The target was the general secretion pathway GspH domain-containing protein of Planctobacterium marinum: MELNEERKLRGATEGAYFFLQQAKSEAITQATDITVDLVQGDSWCLGINDSGSCSCNISSSCTVNGIEMVFNYEDYPEVSMSDLTFGDSDQTSFDGVRGIASGNSGSFILSNSDTEAKVLLSNMGRARICVVSGSLGNYPSC

The starting binder was an antibody Fv, numbered here sequentially along each chain: VH: EVQLVESGGGLVQPGGSLRLSCAASGFTFSDADMHWVRQAPGKGLEWVGLIILSNGITIYDPKFQDRATISADNSKNTAYLQMNSLRAEDTAVYYCARNYDFSLQYWGQGTLVTVSS VL: DIQMTQSPSSLSASVGDRVTITCRASRDMDDVWNWYQQKPGKAPKVLIYYLDILGEGVPSRFSGSGSGTDYTLTISSLQPEDFATYYCLQSNRSSATFGQGTKVEIK

A model of the two together, with the target as the first chain:
């Protein structure tokens, strides 16, 4: 029971972390600003867009080179997102020069009934995972 | 609101011991890491060590390893610092601090320990 | 064993000046850096957490930056309330080390 729930939360948390890393990599590779849209709640998502703002909960709104780029709740039905603290419009971005998120730092929490895990992004575009409550593998306490 | 209150400071003779308390409130105590930091009068901040409250693991700066003990009582929401074999250079304000978001975000007011004859 | 150097140890500046304080570690480790302000008789207050994120209520004239072994705190336009002592902290899962401190004084 709890092992399967832990694997789902870990998968969602690490998946969201790697999705942010992918957005940073796309910004550098394409030499263009990349926007990440986030929607919190039980039907949460992250979306990557290479042409400005998008809505990750609207089909085909978040795209890179015309291909939809969304990571969402659908594979993680008991995981919810909360405490989203990115600036205006619940979005962050990575610049096309060095993948820096200047002025767009922030965090969000992914949680199940037992554990809350945070993904924190610095202005220089470095992300880390920490545990707000409960336990998740060997990740440190926030 | 997170609050940390140190106590147990005062005058101690050379060769004696200090036993300090850090009473915590405003967060789930066992989810935190608790740090001890000291500052001698007119000097900089010096990290003593920490305790991971979820499992009781302690980590110390090597200069204190032999004579410092950090502990906690989770039922009382309180962390402790014990130091033995005190010398004049251990005169300092001792702070406890809670780690959050990879930084020491919450600090107590400090408690002064004076080691003097 | 990590050696930490914070420079300068003190500086004198006028209101409106740009101030830069640097910390350097002897090795590049995947460590976290943060910055603290301390006024006389008070506990330290976090200014910059997790490399470069401003603490609660910290004015935007403060910024953190750096990479590898060198990290910098910048005050873009010094204000009267900024005269204080500043410390960097480098930490990882098993250690923490404060810089020696930088006292910023009125010129």
């Amino acid at each position: 029971m709890e092992l399967n729930e832990e694997r789902k939360l870990r998968g969602a948390t690490e998946g969201a972390y790697f999705f942010l890393q992918q957005a940073k990599s796309e910004a550098i590779t394409q030499a263009t600003d990349i926007t990440v849209d986030l929607v919190q709640g039980d039907s949460w998502c992250l979306g990557i867009n290479d042409s400005g703002s998008c809505s990750c909960n609207i089909s085909s709104s978040c795209t890179v080179n015309g291909i939809e780029m969304v990571f969402n709740y659908e594979d993680y039905p008991e995981v919810s997102m909360s405490d989203l603290t990115f600036g205006d419009s619940d979005q962050t971005s990575f610049d096309g020069v060095r993948g820096i998120a200047s002025g767009n730092s922030g965090s969000f929490i992914l949680s199940n009934s037992d554990t809350e895990a945070k993904v924190l992004l610095s202005n220089m575009g470095r992300a880390r995972i920490c545990v707000v409550s409960g336990s998740l593998g060997n990740y440190p306490s926030c | 609101e997170v609050q940390l209150v140190e106590s147990g400071g005062g005058l101690v003779q050379p060769g004696g011991s200090l036993r300090l308390s850090c009473a915590a409130s405003g967060f789930t105590f066992s989810d935190a890491d608790m740090h001890w930091v000291r500052q001698a009068p007119g000097k900089g901040l010096e990290w003593v060590g920490l305790i991971i409250l979820s499992n009781g693991i302690t980590i110390y700066d090597p200069k204190f390893q032999d004579r410092a003990t950090i502990s906690a009582d989770n039922s009382k929401n309180t962390a402790y610092l014990q130091m033995n074999s005190l010398r004049a250079e251990d005169t300092a304000v001792y702070y406890c601090a809670r780690n959050y978001d990879f930084s020491l975000q919450y600090w107590g007011q400090g408690t002064l320990v004076t080691v003097s004859s | 064993d990590i050696q930490m150097t914070q420079s300068p140890s003190s500086l004198s500046a006028s209101v409106g000046d740009r101030v830069t304080i640097t910390c350097r570690a002897s090795r590049d480790m995947d460590d976290v850096w943060n910055w603290y302000q301390q006024k006389p008789g008070k506990a330290p207050k976090v200014l910059i957490y997790y490399l470069d994120i401003l603490g609660e209520g910290v004015p935007s004239r403060f910024s953190g930056s750096g990479s590898g072994t060198d990290y910098t705190l910048t005050i873009s336009s010094l204000q009267p309330e900024d005269f204080a002592t500043y410390y960097c902290l480098q930490s990882n899962r098993s250690s923490a080390t404060f810089g020696q401190g930088t006292k910023v004084e009125i010129k």

The site comprised target strand residues G106, K118, L120–S122, R126–C130, V132 and S133, and loop residues S105, N123, M124, G134, N138 and P140–C142. Initially, light-chain CDR-L2 lay over target L120–R128, CDR-L1 met target R126 and R128, and heavy-chain CDR-H3 reached target K118, C130 and C142. All structures and binding effects were evaluated by computation, and none was measured. Each mutant was built on, and compared with, the running best.

The first mutant combined light-chain V32I and L51D. V32 had grazed target R128, while L51 had rested against target M124 and R126. In the predictions, it looked like a large step backward. No reliable binding mode emerged, so neither the extra bulk nor the exchange of a hydrophobic side chain for an acid could be singled out.

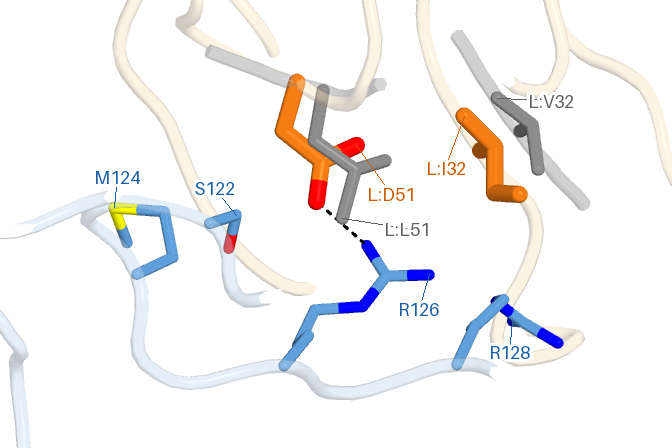
Light-chain L51D and V32I beside target S122, M124, R126 and R128, with old side chains gray, new ones orange and target residues blue. The close-ups each come from a single predicted structure, whose polar contacts are dashed; the text counts only contacts that most of the models share.

Light-chain Y50F and I53F altered CDR-L2. Y50 had contacted target L120, S122, R126 and R128 and hydrogen-bonded to the R126 backbone; I53 had touched target S105, L120 and S122. As a result of these substitutions, predicted affinity increased, and the mutant became the running best. F50 covered target L120, L121, S122, A127 and R128, and F53 covered S105, G106, L120 and L121. Light-chain D31 gained a backbone hydrogen bond to target R126, while light-chain D52 gained a bond to target S105 and left M124. The phenyl rings plausibly fitted the strand surface well enough to offset the lost tyrosine hydrogen bond, although their contributions were not separated.

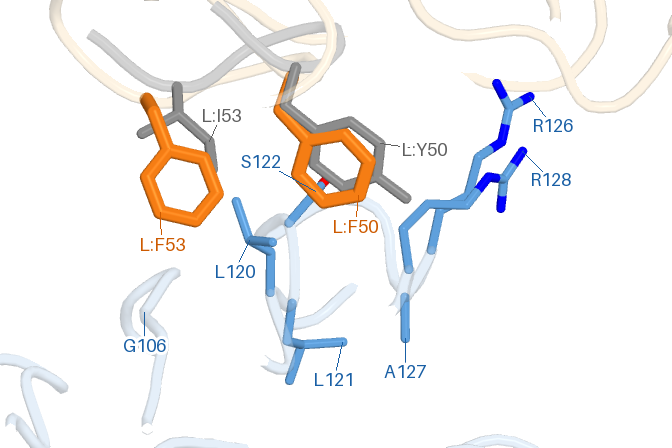
Light-chain Y50F and I53F with target G106, L120–S122 and R126–R128.

Heavy-chain F102I was paired with light-chain L51W. F102 had lain against target L120, R128 and C130, and L51 against target S122, M124 and R126. In modelled binding, this mutant underperformed the running best. Both new residues kept those partners, and I102 added a backbone hydrogen bond with target C142. However, heavy-chain Y100 and D101 lost packing against target C142 and L120, respectively, and light-chain D31 lost its bond to target R126. The altered shapes may have displaced their neighbours.

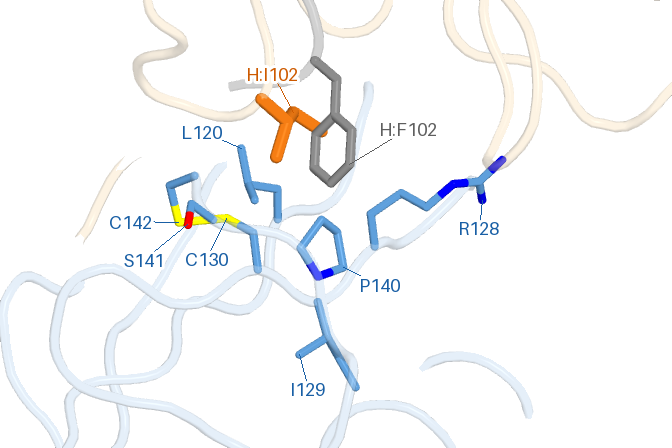
Heavy-chain F102I with target L120, R128–C130 and P140–C142.

Light-chain F50L and D52H replaced the ring on the target strands and an aspartate that had hydrogen-bonded to target S105, S122 and N123. The mutant showed greatly reduced predicted binding. It could not be placed on the target with confidence; loss of aromatic packing, of the polar network, or of both could have been responsible.

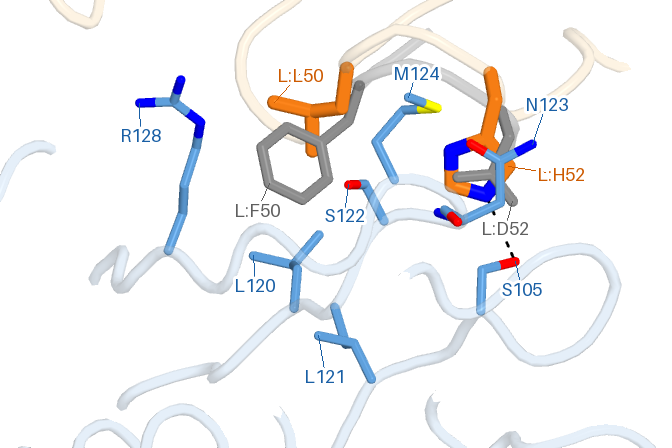
Light-chain D52H and F50L with target S105, L120–M124 and R128.

Heavy-chain F29S accompanied light-chain R93K. F29 had made no persistent target contact, and R93 had only brushed target N138. Computed affinity sank far below that of the running best. No dependable complex was obtained, and the earlier contacts did not explain the drop. Phenylalanine at heavy-chain position 29 commonly supports CDR-H1 from within, so a disturbed loop was one possibility.

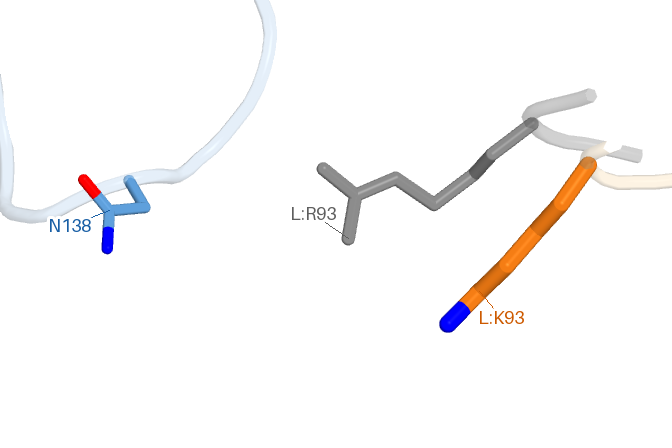
Light-chain R93K near target N138, with the mutant laid onto the earlier design's pose.

Light-chain D30W and F50D came next. D30 had formed salt bridges with target R126 and R128, and F50 had covered the patch around target L120. The mutant looked like a major setback for predicted binding. Its placement was uncertain, but removing a charge partner for the arginines and putting a carboxylate on a largely nonpolar patch were both likely costs.

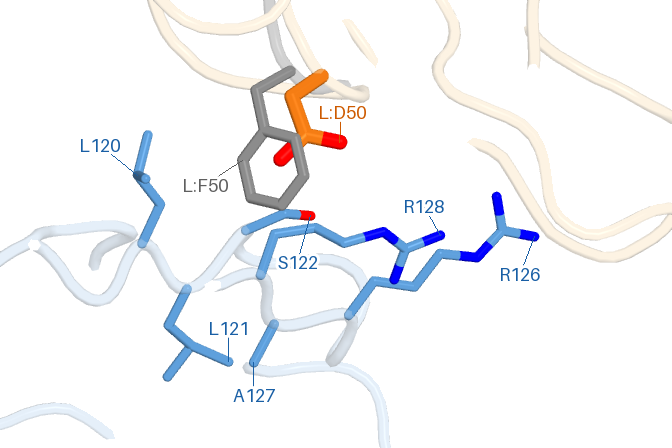
Light-chain F50D laid onto the earlier design's pose, with target L120–S122 and R126–R128.

Light-chain F50L was then combined with D52S, again changing the ring over target L120 and the aspartate bonded to target S105, S122 and N123. As a result, predicted affinity decreased sharply. L50 touched only target L120, and S52 only target N123. Light-chain D30 and D31 lost their backbone hydrogen bonds to the target arginines, and light-chain L51 left target S122. The smaller side chains apparently could not span the same surface.

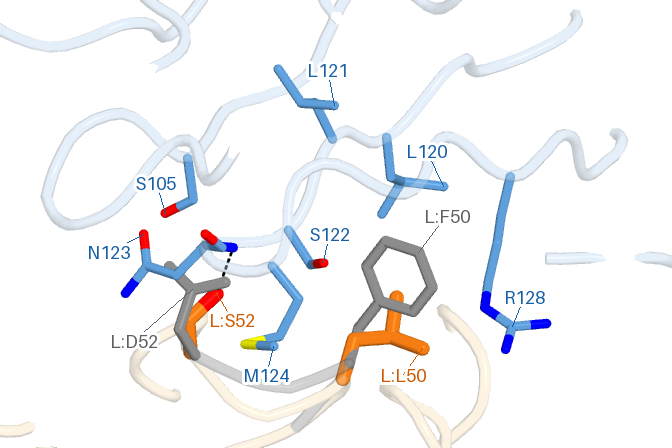
Light-chain F50L and D52S with target S105, L120–M124 and R128.

Heavy-chain N99Q was made with light-chain D31S. N99 had lightly touched target C142, and D31 had bonded through its backbone to target R126. This mutant outperformed the running best in predicted binding and replaced it. Q99 made only marginal contact with target S141 and C142, and S31 kept the backbone bond. The gains lay nearby: heavy-chain Y100 hydrogen-bonded to target K118, and heavy-chain F102 formed a backbone-to-backbone bond with target C142. This suggested better seating of CDR-H3, attributable to either substitution or both.

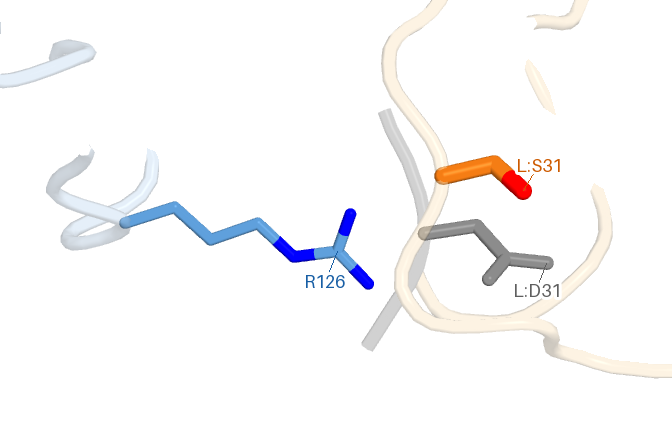
Light-chain D31S beside target R126.

Heavy-chain Q99L and light-chain L51G changed, respectively, a residue at the fringe of target S141 and C142 and one resting on target S122, M124 and R126. The mutant showed reduced binding in the predictions. L99 just reached target C142, and G51 skimmed target N123 and M124. Light-chain G64 gained a backbone bond to target N123, but the newly acquired CDR-H3 hydrogen bonds disappeared, as did the contact of heavy-chain D31 with target S133. Lost leucine packing and a shifted CDR-H3 may both have contributed.

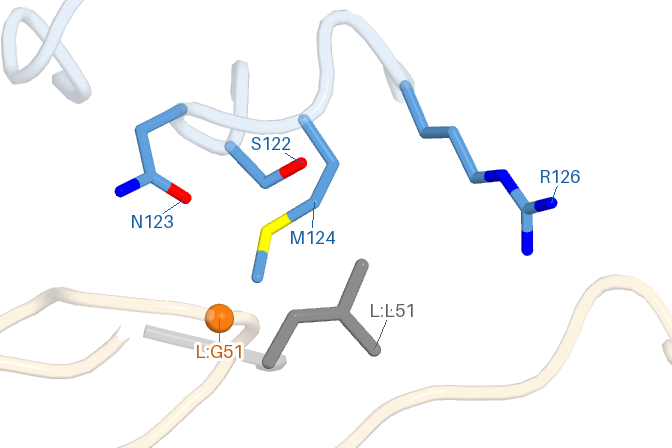
Light-chain L51G with target S122, N123, M124 and R126.

Heavy-chain Q99F was paired with light-chain D30Y. Q99 had bordered target S141 and C142, while D30 had held target R128 through a salt bridge and a backbone hydrogen bond. Affinity was predicted to fall far below that of the running best. No convincing binding mode was found. As with light-chain D30W, loss of the acid was a plausible cause, but the accompanying substitution prevented a firm assignment.

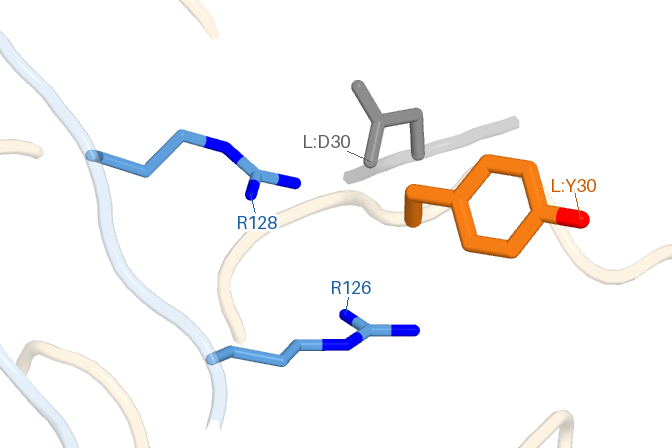
Light-chain D30Y laid onto the earlier design's pose, with target R126 and R128.

Heavy-chain D31N was combined with light-chain L51D. D31 had contacted target S133, and L51 target S122, M124 and R126. In predicted binding the mutant looked about even, and the running best was retained. N31 made a backbone hydrogen bond to target S141. D51 kept the leucine's partners, adding a hydrogen bond to target S122 and a salt bridge with R126. These gains were perhaps offset by lost bonds from heavy-chain Y100 and F102 to target K118 and C142, and from light-chain D52 to target S122. Aspartate was thus tolerable here, which implicated light-chain V32I or the different background in the first mutant's result.

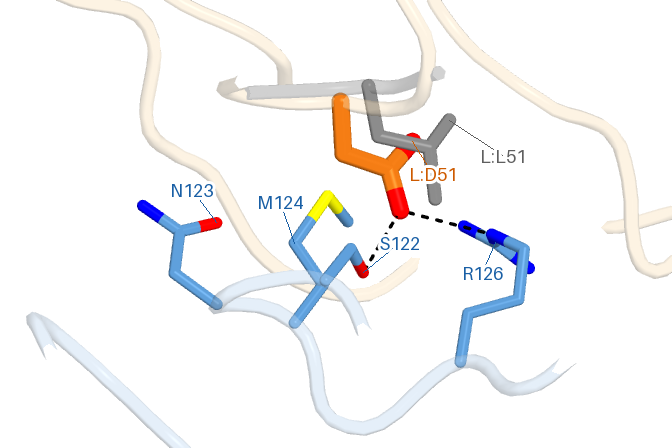
Light-chain L51D with target S122, N123, M124 and R126.

Heavy-chain Y100I and light-chain D52T followed. Y100 had bonded to target K118 and leaned on C142, and D52 had bonded to target S105, S122 and N123. With these substitutions, computed affinity decreased steeply. The complex was too uncertain to assign contacts. Isoleucine lacks a hydrogen-bonding side chain, and threonine probably could not reproduce the carboxylate's network.

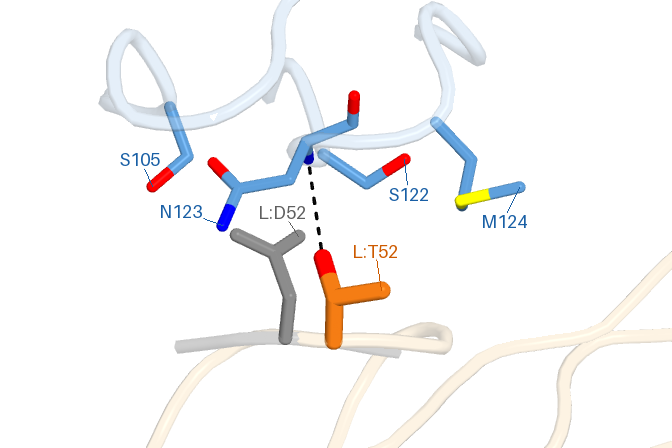
Light-chain D52T with target S105 and S122–M124.

Light-chain F50Y and F53I restored the starting residues where the phenylalanines had covered target S105, G106, L120–S122, A127 and R128. In modelled binding, the mutant underperformed the running best by a wide margin. This agreed with the earlier gain from the phenylalanine pair. No trustworthy placement emerged, however, although the same residues had made defined contacts in the starting design, so their effect may have depended on the background.

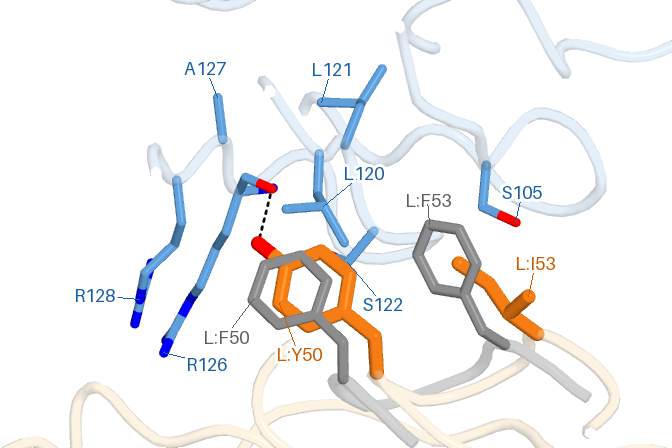
Light-chain F50Y and F53I with target S105, L120–S122 and R126–R128.

Heavy-chain Y100M accompanied light-chain S31D. Y100 had engaged target K118 and C142, and the S31 backbone had bonded to target R126. The mutant showed much weaker predicted binding. M100 scarcely reached target C142 and made no bond to K118, whereas D31 kept the backbone bond. Heavy-chain D33 gained a hydrogen bond to target S141, and light-chain D52 lost its bond to target S122. The contacts pointed to the missing tyrosine, although a cost from the restored aspartate could not be excluded.

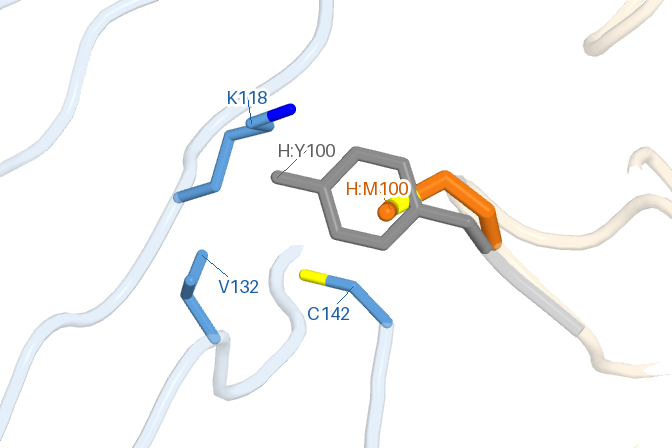
Heavy-chain Y100M with target K118, V132 and C142.

Light-chain F53I was made with light-chain R93K. F53 had spanned target S105, G106, L120 and L121, and R93 had rested on target P140. Expected affinity sank below that of the running best. I53 retained only target S105, K93 had no lasting contact, and light-chain D52 lost hydrogen bonds to target S122 and N123. New contacts from heavy-chain Q99 and F102 and light-chain F50, to target C142, P140 and R126 respectively, apparently did not compensate.

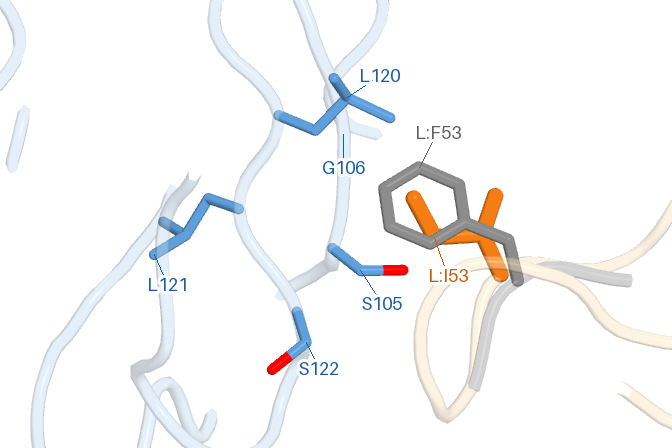
Light-chain F53I with target S105, G106 and L120–S122.

Heavy-chain D33W was combined with light-chain F53I. D33 had only grazed target S141, while F53 had covered target S105, G106, L120 and L121. The predictions made this mutant look like a large step backward. W33 lay against target P140 and S141 and hydrogen-bonded to the latter, and several other contacts formed. However, I53 touched only target S105 and S122, and light-chain D52 lost its bonds to both. The recurring damage to this network suggested that the ring at position 53 helped to position the adjacent aspartate, though the tryptophan may have carried its own cost.

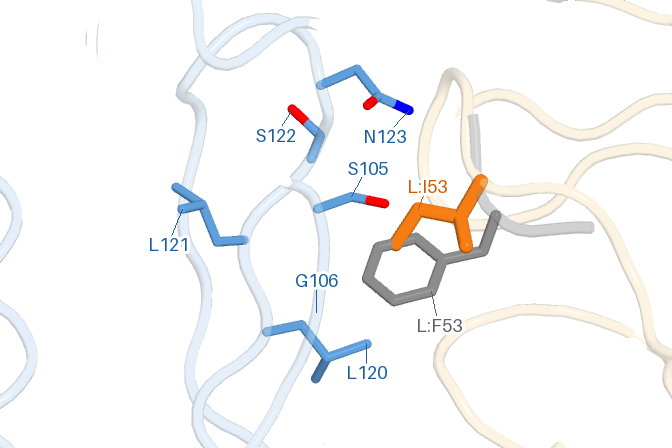
Light-chain F53I with target S105, G106 and L120–N123.

The best design overall carried heavy-chain N99Q and light-chain D31S, Y50F and I53F. It had a confidently modelled interface and was predicted to bind far better than the starting design. Its sequence was: VH: EVQLVESGGGLVQPGGSLRLSCAASGFTFSDADMHWVRQAPGKGLEWVGLIILSNGITIYDPKFQDRATISADNSKNTAYLQMNSLRAEDTAVYYCARQYDFSLQYWGQGTLVTVSS VL: DIQMTQSPSSLSASVGDRVTITCRASRDMDSVWNWYQQKPGKAPKVLIYFLDFLGEGVPSRFSGSGSGTDYTLTISSLQPEDFATYYCLQSNRSSATFGQGTKVEIK

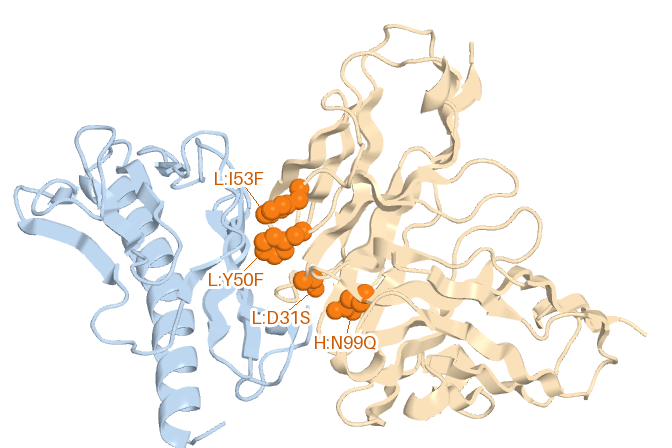
The whole final complex, with the target pale blue, the binder pale orange and the side chains that differ from the start as orange spheres.

Because substitutions came in pairs, preferences at single positions remained inferences. The predictions favored a CDR-L2 with phenylalanines at light-chain 50 and 53, covering the strand surface around target L120 and L121, and aspartate at light-chain 52, bonding to target S105, S122 and N123. They also favored aspartate at light-chain 30, opposite target R128. In CDR-H3, heavy-chain Y100 and D101 supplied a hydrogen bond and a salt bridge to target K118, heavy-chain F102 covered target L120, R128 and C130, and the loop backbone paired with target C142. Heavy-chain Q99 and light-chain S31 were favored together, probably for indirect reasons. Light-chain 51 accommodated leucine or, in one background, aspartate, whereas glycine and tryptophan appeared only in poorer mutants. The changes to avoid, on these predictions, were replacing the interface aromatics with nonaromatic residues, exchanging light-chain D30 for a bulky ring, and substituting histidine, serine or threonine for light-chain D52.